Side-chain choices for a nanobody against RsfS

The site on the ribosomal silencing factor RsfS, from an unclassified Candidatus Melainabacteria, mixes aromatic and aliphatic side chains with charged ones across helices, strands and a loop. A binder, here a 118-residue nanobody, has to cover this nonpolar surface without leaving buried polar groups unpaired. All structures and binding effects below are computed estimates, untested by experiment.

Target sequence: MGLNDLDFAFIAANAANEKKGENILLLDVSKLTVISDYFLIVTAKSIPQIEAISKHIEETLLKLNYKMISKEGFVGSNWIVLDFGNLIVHIMSEKERNYYKLERFWSNGIIIDKKKWEKAS

Starting nanobody: EVQLQASGGGLVQPGGSLRLSCAASGITISEYAMSWYRQAPGKQREVVATINEDGDTYYQDSVEGRFTISRDMAKNTVYLQMNSLKPEDTAVYFCNAMDLIFMKYNYWGQGTQVTVSS

A model of the two together, with the target as the first chain:
């Protein structure tokens, strides 16, 4: 029994939380589109924090053999996207997130409550 | 080959209007978030207006109410109607096409100069 895509989505959300990501939103979009199953959207306060969150998620999932297909966004970018196939992660500054309103774009997705994905300490 | 051909810039007096056009080839504009960016001398490039894949529109605070982004699907062309122009709107304006889901495809057009001066 291995981990499924939902398990990896939970692990990614927790990894973002460990690096102090804010407004962490996990969406199940599997019934809305064939493009992916889960979208994770994270706000960061600074470009270095965007990079730190991105690196931590990538490294955590790589240790579990959940391979990243692509990473978009330049060094020093206000917006990084990590594509794991059935999980897509957006790490954005507050300004970029408010401008593009990605969660409104996917408003018919099912929000996975923080209580469900957050690890108990 | 993807090309974004921006046009419609020029010299205009304060309070005047201009309409910019961005004719796209090699892509279908409804599959992308289409944006206008601008860059004034000595400043960083900044997003001005966006029309996303669903047709929803977004604007930078400083231009909201004065600028309108639109698209014509039959002509595969994006427009920026700029009204009530101010000297601070002076910049080179660039057309951009970007996939908001993956950001894998991020295309830029050549700039068109807009100058607002009396």
């Amino acid at each position: 029994m291995g981990l499924n895509d939902l398990d990896f989505a939970f692990i990614a959300a927790n990894a973002a939380n460990e690096k102090k990501g804010e407004n962490i939103l996990l969406l199940d979009v599997s019934k809305l589109t064939v493009i992916s199953d889960y979208f994770l959207i994270v706000t960061a306060k600074s470009i270095p924090q965007i990079e730190a969150i991105s690196k931590h998620i990538e490294e955590t999932l790589l240790k579990l053999n959940y391979k990243m297909i692509s990473k978009e966004g330049f060094v020093g970018s206000n917006w990084i996207v990590l594509d794991f196939g059935n999980l897509i992660v957006h790490i954005m500054s507050e300004k970029e997130r408010n401008y593009y309103k990605l969660e409104r774009f996917w408003s018919n997705g099912i929000i996975i409550d923080k209580k469900k994905w957050e690890k108990a300490s | 080959e993807v090309q974004l051909q921006a046009s419609g810039g020029g010299l205009v007096q304060p309070g005047g209007s201009l309409r910019l056009s961005c004719a796209a080839s090699g892509i279908t504009i409804s599959e992308y978030a289409m944006s206008w960016y601008r860059q004034a001398p000595g400043k960083q490039r900044e997003v001005v207006a966006t029309i996303n894949e669903d047709g929803d529109t977004y604007y930078q605070d400083s231009v909201e109410g004065r600028f309108t982004i639109s698209r014509d699907m039959a002509k595969n062309t994006v427009y920026l109607q700029m009204n009530s122009l101010k000297p601070e709107d002076t910049a080179v304006y660039f057309c951009n096409a970007m996939d908001l889901i993956f950001m894998k495809y991020n295309y830029w057009g050549q700039g068109t100069q807009v100058t607002v001066s009396s």

Numbering is sequential along each chain and follows no antibody scheme. Each candidate is built on and compared with the parent sequence, the best design so far, and its replacements carry forward only where stated.

The first candidate, Tyr58→Val with Ile101→Thr, is predicted to bind the target no differently. In CDR2, Val58 keeps a backbone hydrogen bond and packing with target Tyr99 but loses target Lys101. In CDR3, Ile101 only grazes target Phe39, Phe105 and Trp106, and threonine grazes just Phe105, so there may be little to lose in this pose.

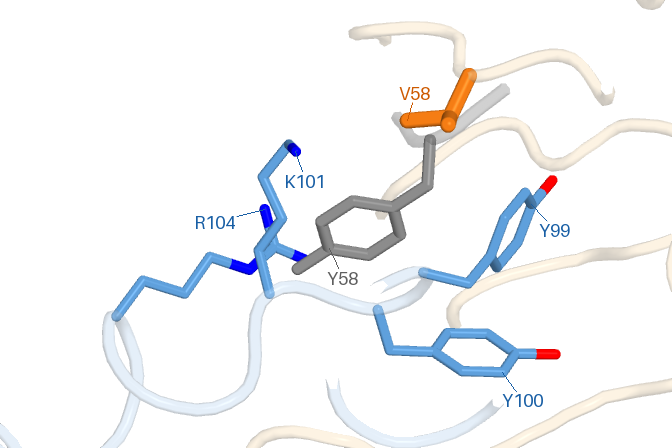
Tyr58→Val near target Tyr99 and Lys101, with the old side chain gray, the new one orange and target residues blue. Here and below, any dashes link polar atoms that lie close in one sampled model; some don't hold up in repeat predictions, and the text doesn't count them.

Met98→Lys with Met103→Leu is expected to improve binding. Lys98 largely gives up methionine's packing against target Trp79 and Tyr100, while Leu103 stays on target Trp79 and Val81. Elsewhere, binder Ala49 gains a backbone hydrogen bond to target Tyr99, and binder Glu53 meets target Phe105. Leucine may cover its patch with less flexibility to freeze out, though neither replacement is tested alone. Both are kept.

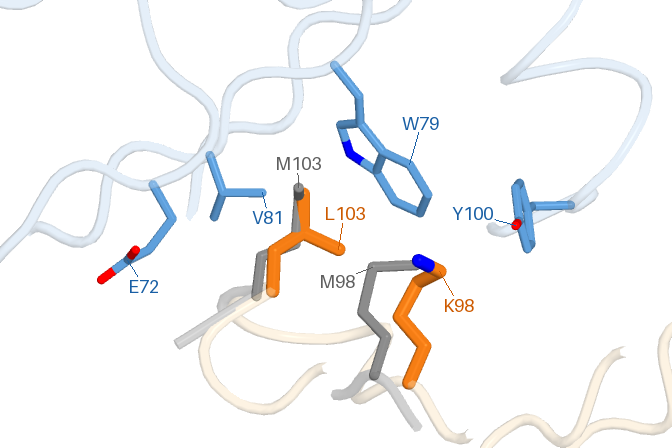
Met103→Leu and Met98→Lys near target Trp79, Val81 and Tyr100.

Against the parent sequence, Tyr59→Phe with Leu100→Gln likely loses heavily on binding. Tyr59 only brushes target Tyr99, whereas Leu100 sits among target Trp79, Tyr100 and Leu102. The candidate has no reliable modeled pose, but a polar amide in that hydrophobic cluster is a plausible cause.

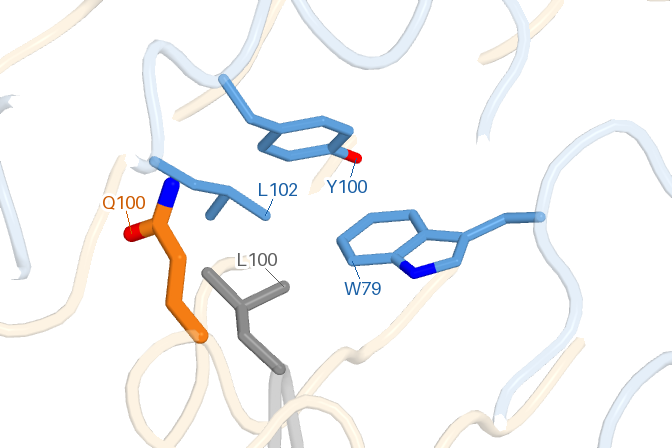
Leu100→Gln near target Trp79, Tyr100 and Leu102.

Introducing Glu53→Leu and Phe102→Leu sharply lowers predicted affinity. Position 53 loses its contact with target Phe105. Leu102 keeps target Asp83 and Ile88 but misses the target loop residue Ile35, perhaps because it lacks the ring's reach. Either loss could contribute.

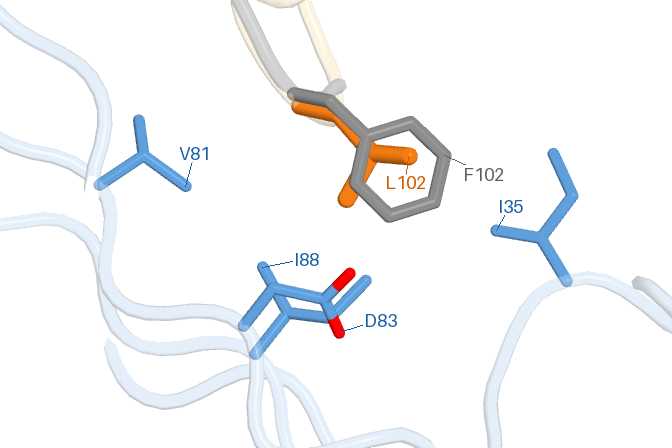
Phe102→Leu near target Ile35, Asp83 and Ile88.

All told, the candidate with Asp54→Tyr, Asp56→Phe, Tyr58→Ile and Leu103→Ser is predicted to bind far more weakly. It cannot be placed with confidence. In the parent sequence, Asp54 rests on target Phe105, Asp56 lies near target Arg104, and Tyr58 covers target Tyr99 and Lys101. Removing negative charge near the arginine may hurt, as may leaving only a small hydroxyl side chain to cover target Trp79 and Val81.

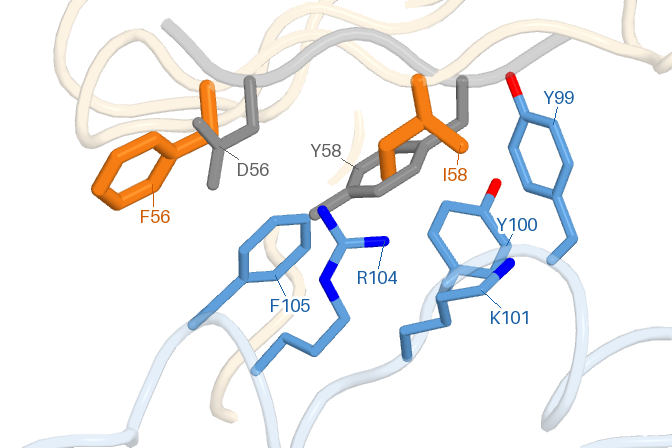
Tyr58→Ile and Asp56→Phe near target Tyr99, Lys101 and Arg104.

Together, Glu31→Ser, Asn52→Phe, Glu53→Leu and Leu100→Ile are expected to improve binding. Where Asn52 only skims target Phe105, Phe52 lies against target Tyr99, Tyr100, Arg104 and Phe105. Ile100 adds target Phe105 to leucine's contacts, and binder Asp56 forms a salt bridge with target Arg104. Leu53 has less contact than glutamate had, and position 31 in CDR1 has no steady contact either way. The added packing appears to outweigh hydrogen bonds lost from binder Tyr37, Ala49 and Thr50, although individual contributions are unresolved. All four replacements carry forward.

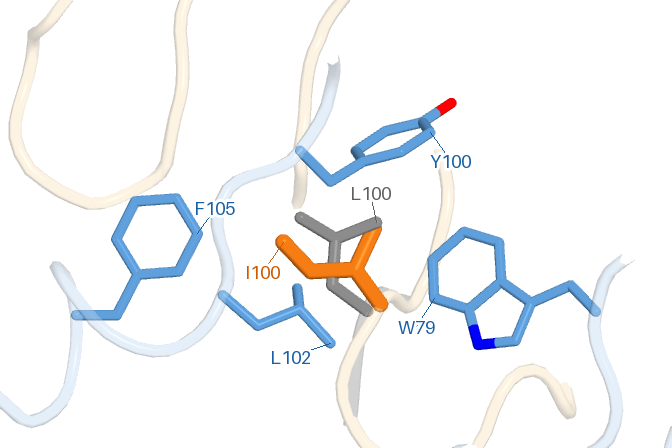
Leu100→Ile near target Trp79, Tyr100, Leu102 and Phe105.

Against this parent sequence, Tyr58→Val with Leu103→Met likely loses on binding. Val58 and binder Thr50 gain backbone hydrogen bonds to target Tyr99, but binder Phe52 loses its packing there. Met103 touches target Trp79 and Val81 just as leucine does. The contacts give no clear explanation, though methionine at 103 has now been on the weaker side of two comparisons.

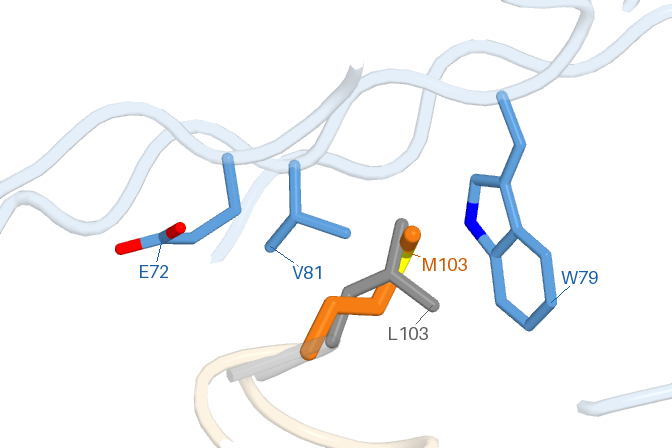
Leu103→Met near target Glu72, Trp79 and Val81.

Introducing Asp54→Phe, Asp56→Tyr, Ile100→Leu and Phe102→Ile greatly lowers predicted affinity, and no dependable pose emerges. Tyrosine cannot reproduce the salt bridge from Asp56 to target Arg104, and isoleucine may not span target Ile35, Asp83 and Ile88 as Phe102 does. Positions 54 and 100 both touch target Phe105 in the parent sequence, so several contacts are at risk together.

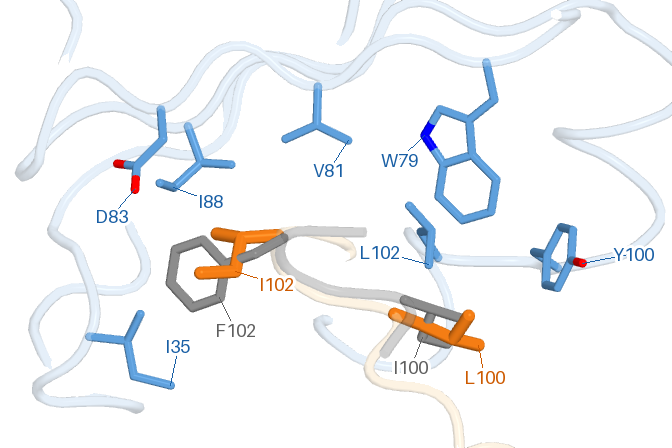
Ile100→Leu and Phe102→Ile near target Ile35, Trp79, Ile88 and Tyr100.

Overall, the candidate with Asp54→Ser, Asp56→Gly, Tyr58→Gln and Lys98→Arg is modeled as binding much more weakly. Its placement is uncertain. Tyr58 and Lys98 make only glancing contacts in the parent sequence, so suspicion falls on the loss of the aspartates facing target Phe105 and Arg104. Glycine may also loosen CDR2.

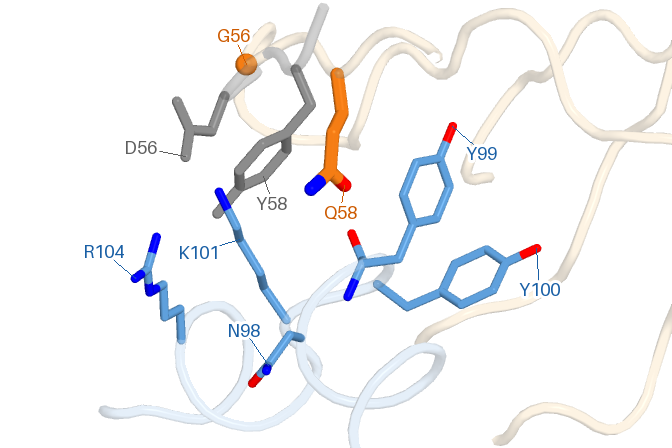
Tyr58→Gln and Asp56→Gly near target Tyr99 and Arg104.

Asp54→Asn with Phe102→Leu is expected to weaken binding. Asn54 still rests on target Phe105, now without a charge, and Leu102 again falls short of target Ile35. Binder Phe52 also loses target Arg104, and binder Ile101 loses target Phe39. Two weaker candidates share Leu102, which suggests that the ring matters, though neither isolates it.

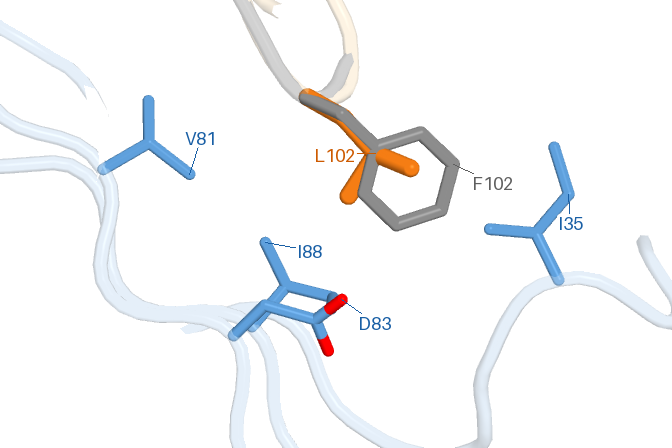
Phe102→Leu near target Ile35, Val81, Asp83 and Ile88.

Against the parent sequence, Ile29→Val with Asp99→Glu likely wins on binding. Neither position holds a steady target contact before or after, so direct contacts do not explain the gain. An effect on the shape of CDR1 or CDR3 is possible. Both replacements are kept.

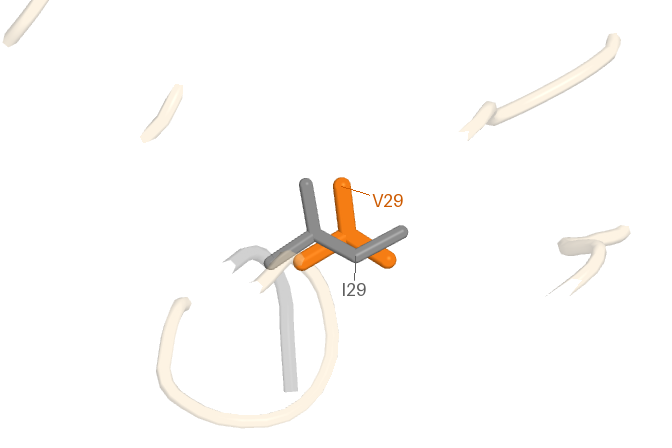
Ile29→Val, with no target residue close enough to draw.

Introducing Phe52→Tyr and Phe102→Ser steeply lowers computed affinity and leaves no trustworthy pose. Serine removes the ring lying across target Ile35, Asp83 and Ile88. Tyrosine adds a hydroxyl that may fit poorly where Phe52 meets target Tyr99, Tyr100, Arg104 and Phe105. The two effects cannot be separated.

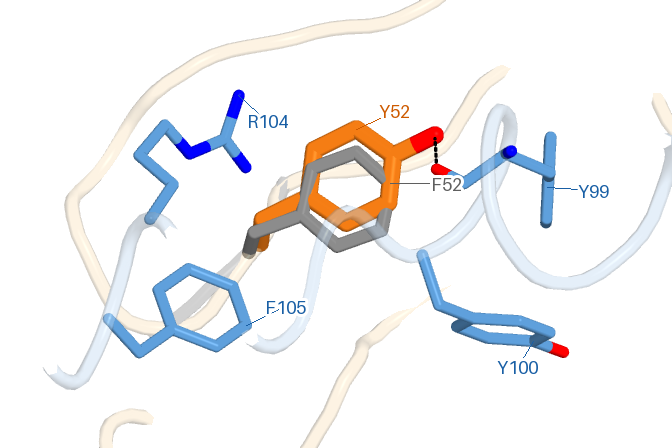
Phe52→Tyr near target Tyr99, Tyr100, Arg104 and Phe105.

All told, the candidate with Asp54→Ser, Asp56→Ser, Tyr58→Arg and Ile101→Pro is predicted to bind far more weakly. Its pose is unresolved, but in the parent sequence Ile101 now sits against target Ile35, Phe39 and Trp106 and makes a backbone hydrogen bond to target His90. Proline constrains the backbone and has no amide hydrogen, which could disrupt that arrangement. CDR2 also loses its salt bridge to target Arg104 and becomes more positive.

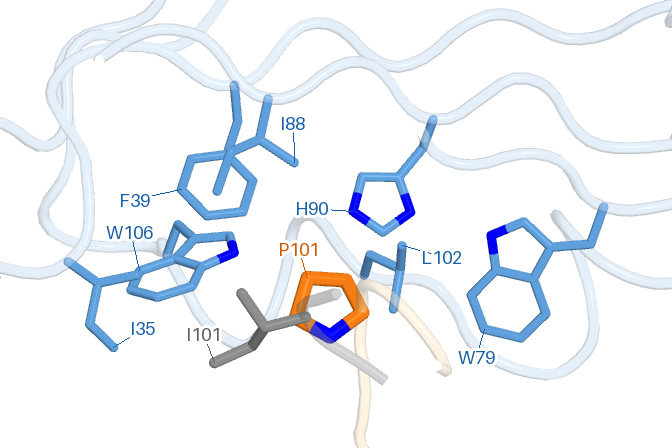
Ile101→Pro laid onto the earlier design's pose, near target Phe39, His90 and Trp106.

Leu53→Trp with Ile101→Tyr is expected to weaken binding severely. No confident complex results. Leu53 already lies against target Phe105, and Ile101 against target Ile35, Phe39 and Trp106, so the larger rings may crowd one or both places.

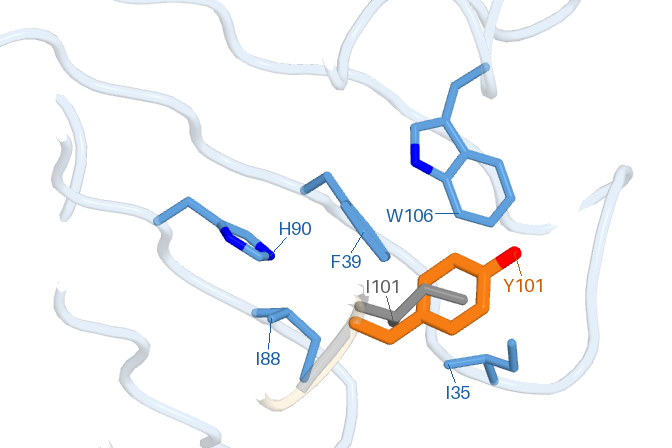
Ile101→Tyr near target Ile35, Phe39, His90 and Trp106.

Against the parent sequence, Leu53→Met with Tyr58→Asn likely wins on binding. Met53 preserves the contact with target Phe105. Tyr58 only lies against target Tyr99, whereas Asn58 also hydrogen-bonds to it through its own backbone and reaches the backbone of that tyrosine with a further bond. Binder Val47 adds packing there, and binder Thr50 a backbone hydrogen bond. The short amide plausibly lets CDR2 settle closer, though Met53 may contribute. Both carry forward.

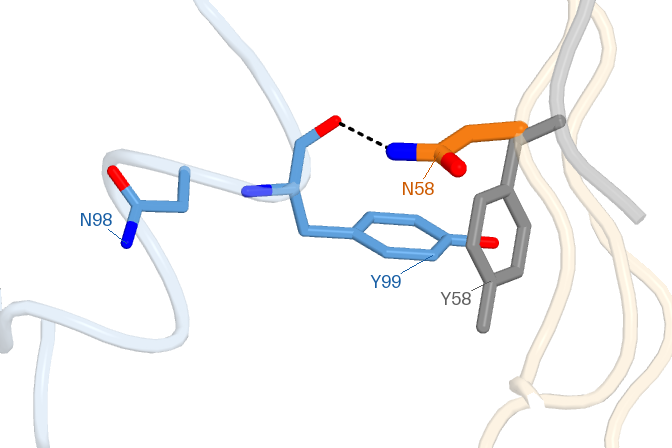
Tyr58→Asn near target Asn98 and Tyr99.

Introducing Ile101→Ser and Leu103→Asp greatly lowers predicted affinity. Ser101 keeps target Trp106 but loses target Phe39 and the backbone bond to His90. Asp103 keeps target Val81 but loses Trp79, and puts a charge on a nonpolar patch. Binder Asp54 loses a salt bridge to target Arg104, and binder Phe102 loses target Asp83. New contacts from binder Tyr37 and Lys98 apparently do not compensate.

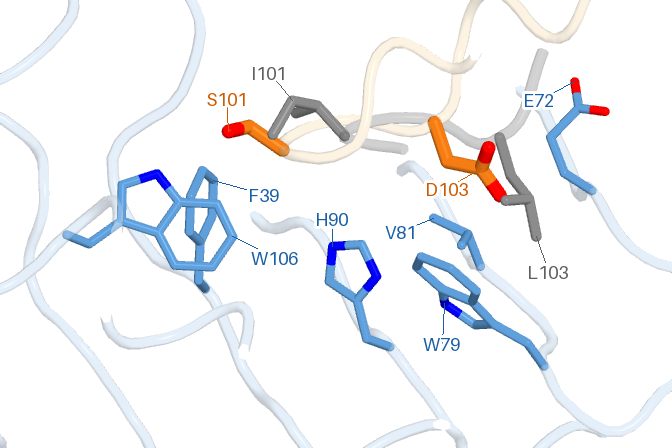
Ile101→Ser and Leu103→Asp near target Phe39, Trp79, Val81 and His90.

The best design overall carries Ile29→Val, Glu31→Ser, Asn52→Phe, Glu53→Met, Tyr58→Asn, Met98→Lys, Asp99→Glu, Leu100→Ile and Met103→Leu. Its interface is modeled with confidence, and it is predicted to bind far better than the starting nanobody.

Final sequence: EVQLQASGGGLVQPGGSLRLSCAASGITVSSYAMSWYRQAPGKQREVVATIFMDGDTNYQDSVEGRFTISRDMAKNTVYLQMNSLKPEDTAVYFCNAKEIIFLKYNYWGQGTQVTVSS

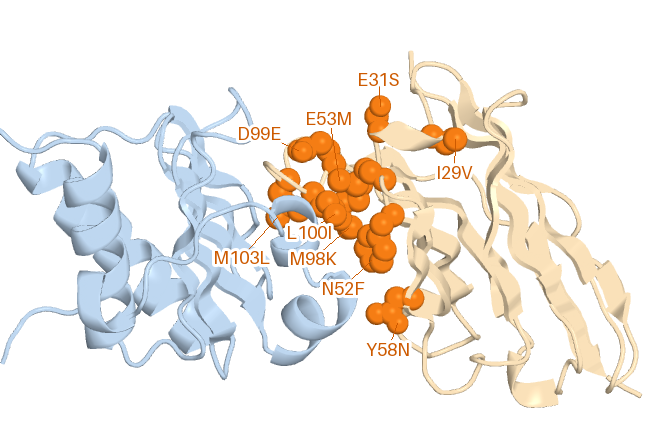
The final complex, with the target pale blue, the binder pale orange and side chains that differ from the start as orange spheres.

Against this target, the predictions favor a hydrophobic run in CDR3. Binder Ile100 covers target Trp79, Tyr100, Leu102 and Phe105, and binder Ile101 meets target Phe39 and Trp106 while its backbone bonds to His90. Binder Phe102 supplies a ring that reaches target Ile35, and binder Leu103 covers target Trp79 and Val81.

In CDR2, they favor phenylalanine at 52 among the target's helical aromatics, a medium-sized nonpolar side chain such as methionine at 53, aspartates at 54 and 56 paired with target Arg104, and small hydrogen-bonding residues, Thr50 and Asn58, at target Tyr99. They disfavor candidates that put polar groups in place of well-packed CDR3 side chains, shrink Phe102, remove the CDR2 aspartates, or bring proline to 101 or large rings to 53 and 101. Because every candidate combines replacements, these preferences for single positions remain inferences.